How does a small antibody domain grip a surface built from helices, strands and loops, where nonpolar side chains lie among polar groups? It has to cover the former while replacing the hydrogen bonds that the latter make with water. Our target is the type II secretion system protein GspE N-terminal domain-containing protein from Phycisphaerae, and our binder is a nanobody.

Target sequence: MNLDVISSDARCMTTSTRIGDLLCAAGELEPNELTRLLKLQESSPARPLGALAEEHAGVDPAAVEAAWAAQMSQWGGRVDPRRLYPEKEAKQLVTPRRARQFNILPVSRQGERLSYCTTPLGLVSAHRFVTNVLGLVSEPMLAMRSELHEAIERHYPASGRDAA

Starting nanobody: DVQLVESGGGLVQAGGSLGLSCAASGTDISLSVMGWYRQAPGKQREMVATSFSFGNTNYADSAKGRFTISRDNAKNTVYLQMNSLKPEDTAVYYCNYQSLLLGGDGPQYWGQGTQVTVSS

The two are predicted to dock like this:
């Protein structure tokens, strides 16, 4: 669809492909279900459409994550946290429990700025933790859930006490 | 009530440099995709650069190597440094905000635009 021919009104700009459209194109959501979810989202405006799709239309969480990955490619891609080398000083800012709770892998600290990985769904919680609890400027990088969880387990292995 | 205010546009000779700023209010840009788009007369608006966070950037082919998007989340501001400007870069440059809270399904906000004119 060619929506970029706008001569006078900046608000009529083409935009990124939306999560609902991506789910429909993948066959994971029917168009009439998308319409229903968008109406439901009007009454729950803080809820991401992907979350509503999982909860109210039974969409597979993996399909929602795939739609996010496709959308993220438009914004500059994603990072693979398994290929990063978190600094010891950054990792020490967060306990293993909090890293798992907030879906955060701290990577580097430069002064008052913390670079870290999180997921699109964990972004708000991670941002609030970094800004409100750590008192640092939040510099997130977005990662796929499974890759982030693997990296967190690598850098914050479960203690023998918790496993035993 | 997100508002975006661009500044830094103007007239510059070919080969010159110009820095654009976009100050955001009514939201926290650290939870958003910020972007610069441009529209020349008679042409479609095109993406120039987008930024989510440090290291998460994307550039149009026409901008790679010459333009740099950056952000300062503490100042709620995104920047576009434009070097080696060409007459073909003449356009109105627009700042764009997209919230990640709705997974890209929320509204986008646009600034009023700032004119960049590159003379021969």
């Amino acid at each position: 669809m060619n929506l970029d021919v706008i001569s006078s009104d900046a608000r009529c700009m083409t935009t990124s492909t939306r999560i609902g459209d991506l789910l429909c194109a993948a066959g994971e959501l029917e168009p009439n279900e998308l319409t229903r979810l968008l109406k439901l989202q009007e009454s729950s405006p803080a809820r991401p459409l992907g979350a509503l799709a999982e909860e109210h239309a039974g969409v597979d969480p993996a399909a929602v994550e795939a739609a996010w990955a496709a959308q993220m490619s438009q914004w500059g891609g994603r990072v693979d946290p398994r290929r990063l080398y978190p600094e010891k000083e950054a990792k020490q800012l967060v306990t293993p429990r909090r890293a798992r709770q907030f879906n955060i892998l701290p990577v580097s600290r430069q002064g008052e700025r913390l670079s870290y990985c999180t997921t699109p769904l964990g972004l708000v919680s991670a941002h609030r933790f970094v800004t409100n609890v750590l008192g640092l400027v939040s510099e997130p990088m977005l990662a796929m859930r499974s890759e982030l969880h693997e990296a967190i387990e690598r850098h914050y292995p479960a203690s023998g006490r918790d496993a035993a | 009530d997100v508002q975006l205010v661009e500044s830094g546009g103007g007239l510059v000779q070919a080969g010159g440099s110009l820095g654009l700023s976009c100050a955001a209010s009514g939201t926290d840009i650290s939870l958003s995709v910020m972007g610069w788009y441009r529209q020349a007369p008679g042409k479609q608006r095109e993406m120039v650069a987008t930024s989510f966070s440090f290291g998460n950037t994307n550039y149009a082919d026409s901008a790679k190597g010459r333009f740099t998007i950056s952000r300062d989340n503490a100042k709620n501001t995104v920047y576009l440094q434009m070097n080696s400007l060409k007459p073909e870069d003449t356009a109105v440059y627009y700042c764009n905000y997209q919230s990640l809270l709705l997974g890209g399904d929320g509204p986008q906000y646009w600034g009023q635009g700032t004119q960049v004119t590159v003379s021969s």

All structures here are predicted, and effects on binding come from scoring those models rather than from measurement. Numbering is sequential along each chain, with no antibody scheme. Each design mutates the parent sequence, meaning the best nanobody so far. The starting nanobody has no reliable placement on the target.

Leu102→Ile, in the binding loop CDR3, is predicted to be helpful. The nanobody now takes a defined position, with Ile102 against target Gln41. Isoleucine branches closer to the backbone than leucine does, which may restrict the loop's shape. This becomes the parent sequence.

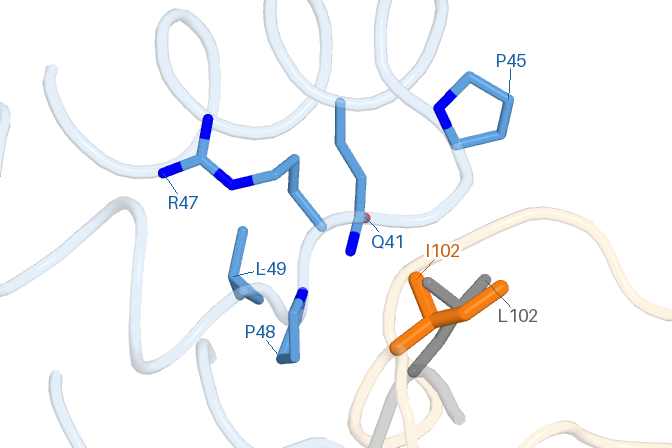
Leu102→Ile near target Gln41, Pro48 and Leu49, with the old side chain gray, the new one orange and target residues blue. In every panel, a dashed line is a polar contact in that particular model; the text goes by what most predictions agree on, which may be fewer bonds.

Gln98→Asn + Asp105→Asn, both in CDR3, is expected to reduce affinity greatly. In the parent, Gln98 hydrogen-bonds to target Ser16, and Asp105 to the backbone of target Ile19 and Gly20. The mutant cannot be placed reliably. Shorter reach at 98 or lost charge at 105 could be responsible.

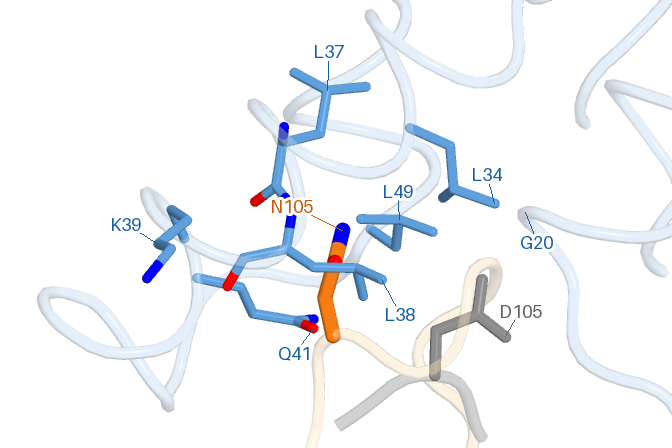
Asp105→Asn, overlaid on the parent's pose, near target Gly20, Gln41 and Leu49.

Asn56→Ser + Gly103→Trp is inferior by the score, and its docking is uncertain. The parent's Asn56, in CDR2, bonds to the backbone of target Gly77, while the Gly103 backbone, in CDR3, bonds to target Ile19 and Gln71. Tryptophan may crowd that close approach, although the pair does not isolate it.

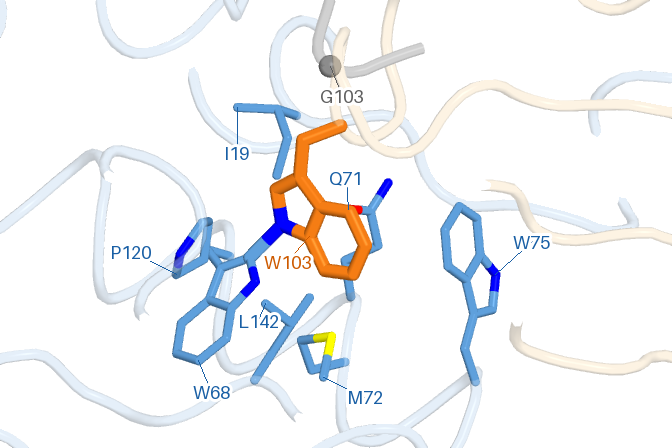
Gly103→Trp among target Ile19, Trp68, Gln71 and Trp75.

Gly106→Ala, in CDR3, is predicted to be harmful. Gly106 only grazes target Arg18 and Gln41, so contacts hardly explain why the mutant loses its defined position. Perhaps the loop needs glycine's backbone freedom.

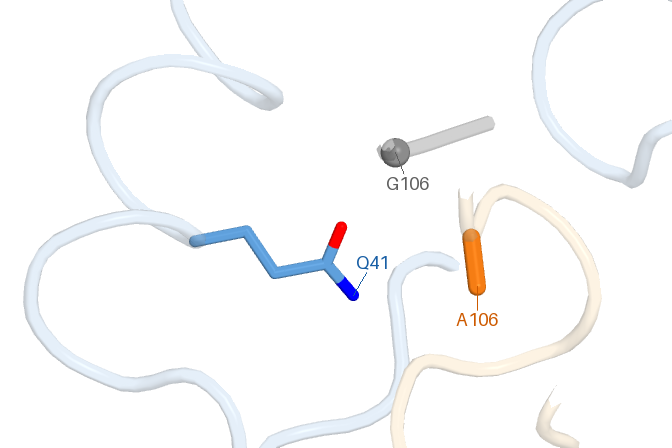
Gly106→Ala beside target Gln41.

Gly55→Pro + Asn58→Lys, in CDR2, is expected to enhance affinity, and both are carried forward. Position 55 previously had no stable partner and now brushes target Val79 and Met141. Position 58 trades a backbone hydrogen bond at target Gln74 for packing against target Gly76. Elsewhere, binder Leu100 and Leu101 gain contacts while binder Phe54 leaves target Glu139. Proline may stiffen the loop, but its share of the gain is unknown.

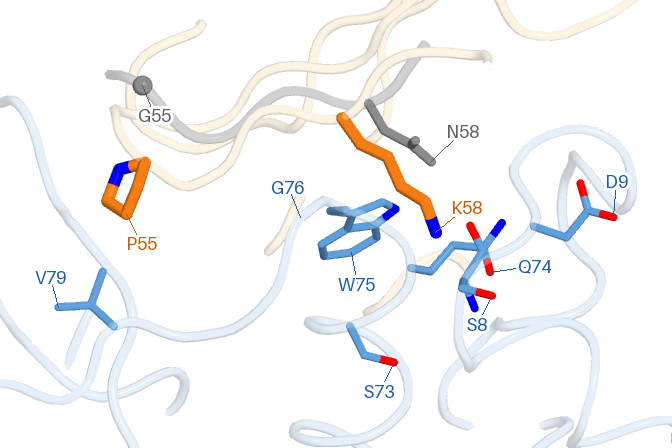
Gly55→Pro + Asn58→Lys near target Gln74, Gly76 and Val79.

Asp28→Gly + Phe52→Leu is superior by the score and becomes the parent sequence. CDR1 gives up the hydrogen bond from Asp28 to target His127. In CDR2, Phe52 rested on target Leu142, whereas leucine lightly touches a patch including target Met72, Trp75 and Leu142. Binder Thr50 now packs and hydrogen-bonds with target Trp75, though some CDR3 backbone bonds disappear. A smaller residue at 52 may let CDR2 settle closer.

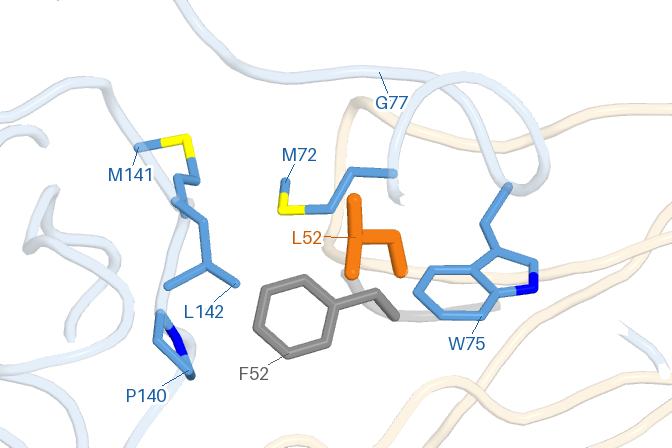
Phe52→Leu among target Met72, Trp75, Pro140 and Leu142.

Asn56→Tyr + Lys58→Leu is predicted to be very harmful. The parent's Asn56 bonds to the backbone of target Gly76 and Gly77, and its Lys58 bonds to that of target Ser73 while lying on target Trp75. No dependable complex emerges for the mutant, plausibly because a bulky ring and a hydrocarbon cannot reproduce these polar contacts.

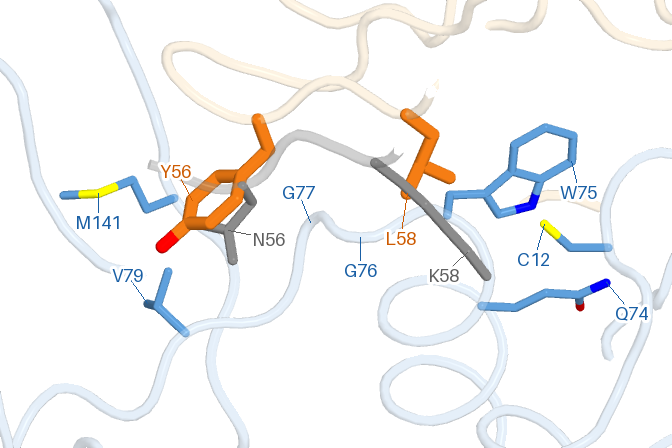
Asn56→Tyr + Lys58→Leu near target Gln74, Trp75, Gly76 and Gly77.

With Gly28→Asp + Asn56→Ser, we expect enhanced affinity, and both mutations are kept. Asp28 recovers the hydrogen bond to target His127. Ser56 retains the bond to target Gly77 and now packs against target Gly76. Binder Leu52 settles onto target Trp75, while binder Lys58 loses its bond to target Ser73. Serine is evidently acceptable here, which suggests that Trp103 caused the earlier setback, although the parent has since changed.

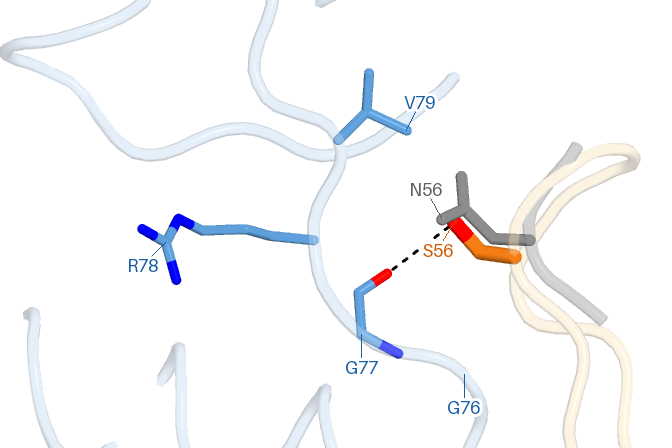
Asn56→Ser beside target Gly76, Gly77, Arg78 and Val79.

Leu31→Phe, in CDR1, is inferior by the score. The ring keeps leucine's contacts with target Leu123 and His127 and adds target Val124. However, binder Gln98 comes off target Trp75, and binder Gly104 loses its bond to target Gln71. Extra local packing appears to cost fit elsewhere.

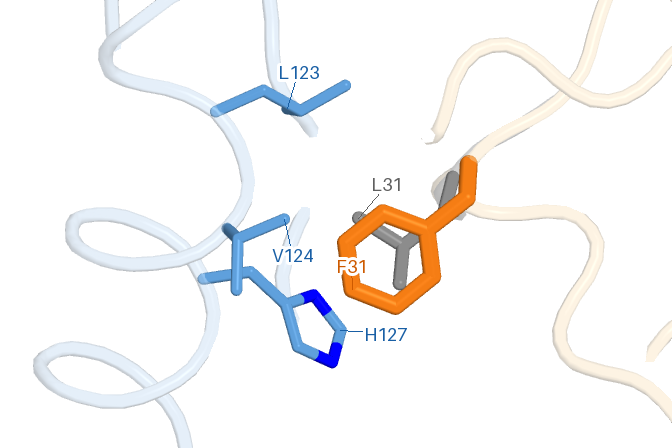
Leu31→Phe against target Leu123, Val124 and His127.

Asp28→Tyr + Ser30→Asp, also in CDR1, is expected to reduce affinity sharply. The parent's Asp28 bonds to target His127, and its Ser30 to the backbone of target Ser138. The mutant has no settled orientation. Tyrosine may be too large, or aspartate may fail because, unlike serine, it normally cannot donate a side-chain hydrogen bond.

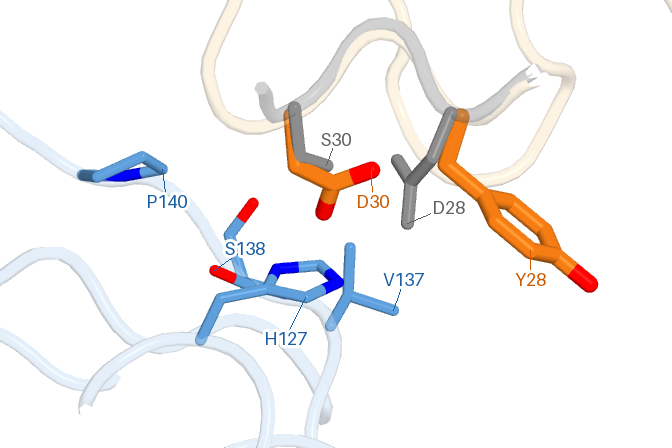
Asp28→Tyr + Ser30→Asp, overlaid on the parent's pose, near target His127 and Ser138.

Leu52→Ile + Ser56→Asn is far inferior by the score. Local contacts do not explain this: isoleucine still meets target Met72 and Trp75, and asparagine bonds to target Gly76 and Gly77, as it did in an earlier parent. Despite some gains elsewhere, CDR3 loses its bonds to target Gln71 and its packing with target Ala46. Altered branching at 52 may change how the whole binder sits.

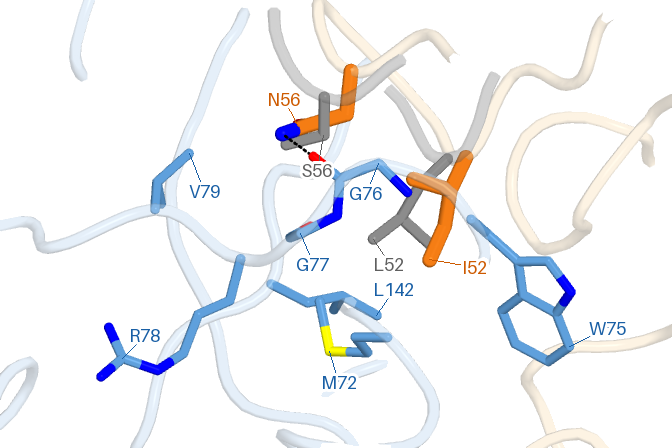
Leu52→Ile + Ser56→Asn near target Met72, Trp75, Gly76 and Gly77.

Lys58→Tyr + Leu100→Trp is predicted to be strongly harmful. Each keeps its old partners, with Tyr58 also reaching target Ile6, and Trp100, in CDR3, reaching target Trp68 and Leu142. But the binder moves, and its Tyr37, Thr50 and Leu52 lose contacts with target Thr15, Trp75 and Met72, respectively. The larger rings seem to displace it.

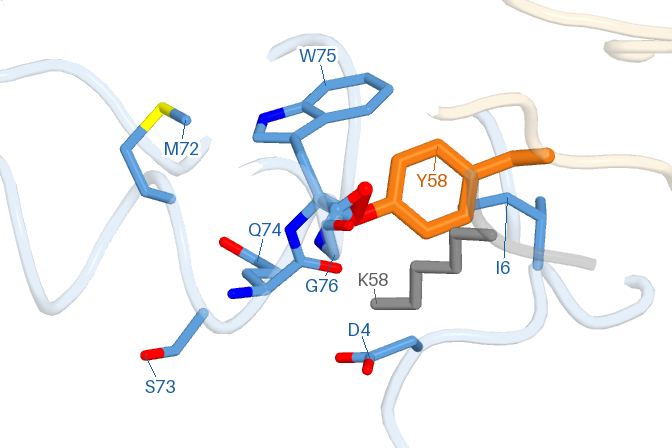
Lys58→Tyr near target Ile6, Gln74 and Trp75.

Ser53→Asp, in CDR2, is expected to reduce affinity greatly. Serine sits against target Met141, and with aspartate the complex is no longer well defined. Burying a charge beside methionine, near the acidic target Glu139, is a likely penalty.

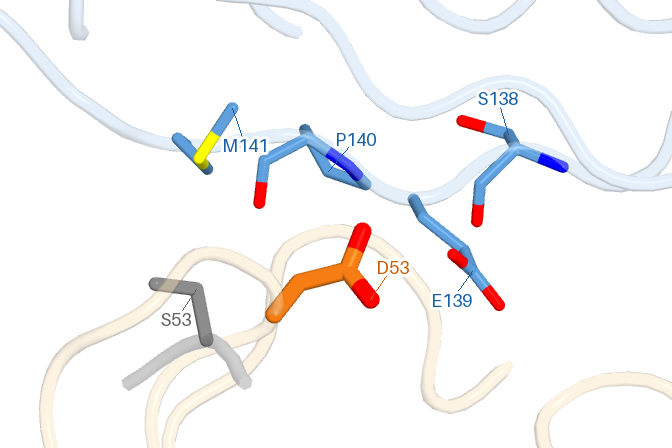
Ser53→Asp, overlaid on the parent's pose, beside target Glu139, Pro140 and Met141.

By the score, Leu52→Ile + Thr57→Arg is much inferior. Arg57, in CDR2, only skims target Trp75 and Gly76, as threonine did. Ile52 keeps leucine's partners and adds target Leu142, yet binder Ser56 and Ile102 lose packing, and the backbone bond to target Gln71 passes from binder Gly104 to Gly103. Suspicion again falls on Ile52, though it is not tested alone.

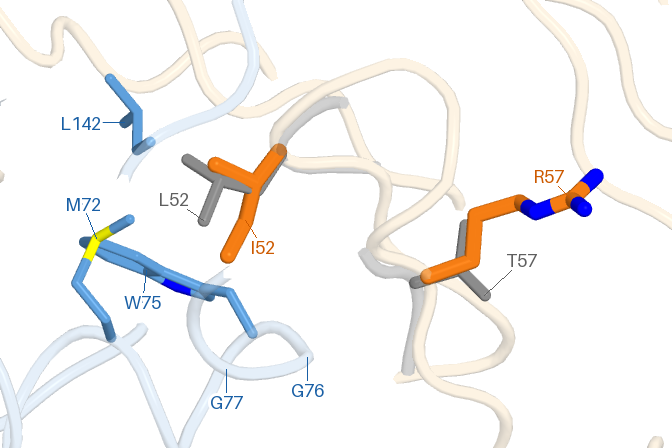
Leu52→Ile + Thr57→Arg near target Met72, Trp75, Gly76 and Leu142.

Ser30→Asp + Leu52→Ser is predicted to be very harmful, leaving no trustworthy placement. It replaces both the hydroxyl that bonds to target Ser138 and the hydrocarbon that covers target Met72 and Trp75. Either loss might suffice.

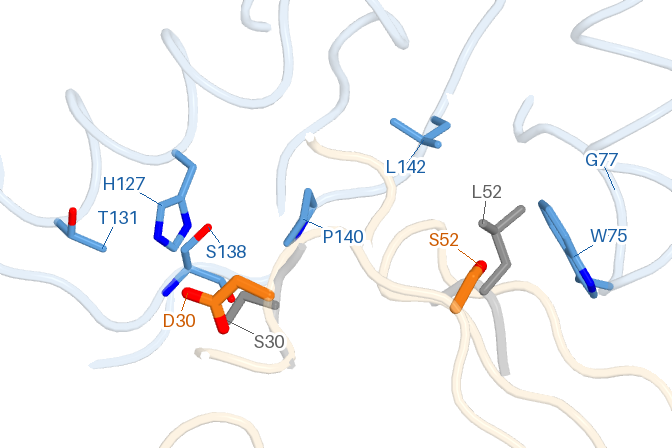
Ser30→Asp + Leu52→Ser, overlaid on the parent's pose, near target Trp75, Ser138 and Leu142.

A large reduction in affinity is expected from Ile102→Gly + Gly104→Pro. The parent's Ile102 lies against target Ala46 and Pro48, whereas glycine merely brushes target Gln41. Pro104 meets target Trp68 in place of glycine's backbone bond to target Gln71. The binder shifts, and its Asp105 and Gln108 lose hydrogen bonds too. Lost packing and proline's rigid backbone, which has no NH, may both contribute.

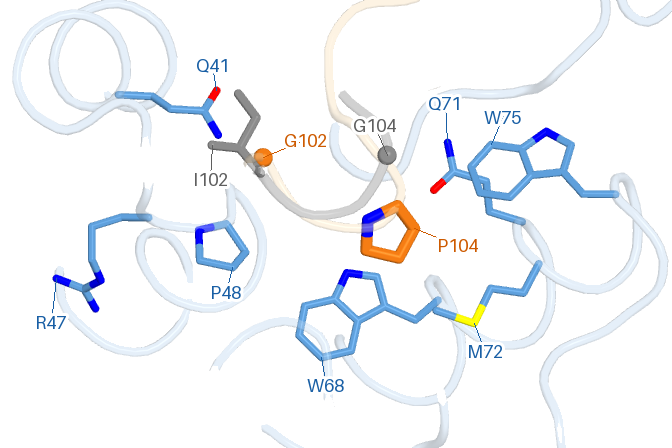
Ile102→Gly + Gly104→Pro near target Gln41, Pro48, Trp68 and Gln71.

The best design is therefore Phe52→Leu + Gly55→Pro + Asn56→Ser + Asn58→Lys + Leu102→Ile, with Asp28 restored. It is far superior to the start by the score, and its interface is predicted with confidence.

Final nanobody: DVQLVESGGGLVQAGGSLGLSCAASGTDISLSVMGWYRQAPGKQREMVATSLSFPSTKYADSAKGRFTISRDNAKNTVYLQMNSLKPEDTAVYYCNYQSLLIGGDGPQYWGQGTQVTVSS

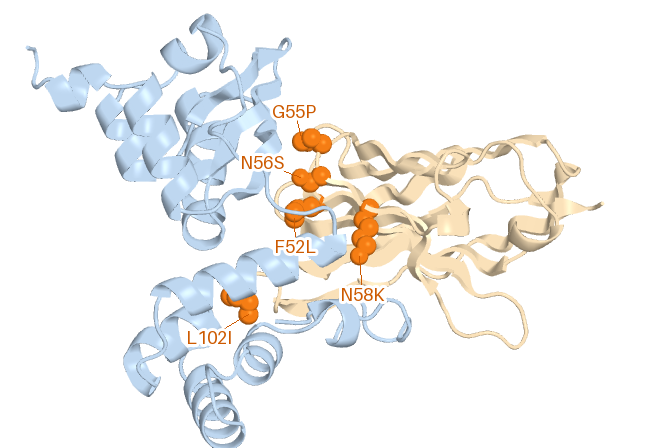
The final complex, with the target pale blue, the binder pale orange and side chains that differ from the start as orange spheres.

What does this target want? The predictions favor surrounding target Trp75 with binder Val33, Thr50, Leu52, Lys58 and Gln98, with leucine the preferred shape at 52. They also favor moderate nonpolar side chains nearby: binder Leu31 and Leu100 on target Leu123, binder Pro55 on target Met141, and binder Ile102 on target Ala46 and Pro48.

Short polar side chains supply key modelled hydrogen bonds. Binder Ser30, Ser56 and Asp105 reach the target backbone at Ser138, Gly77 and Ile19, respectively, while binder Asp28 pairs with target His127. The predictions favor keeping binder position 53 small and uncharged, and retaining the CDR3 glycines. They disfavor new aromatic bulk at binder positions 31, 58 and 100, the latter two tested only together, because the added contacts come with losses elsewhere in the interface.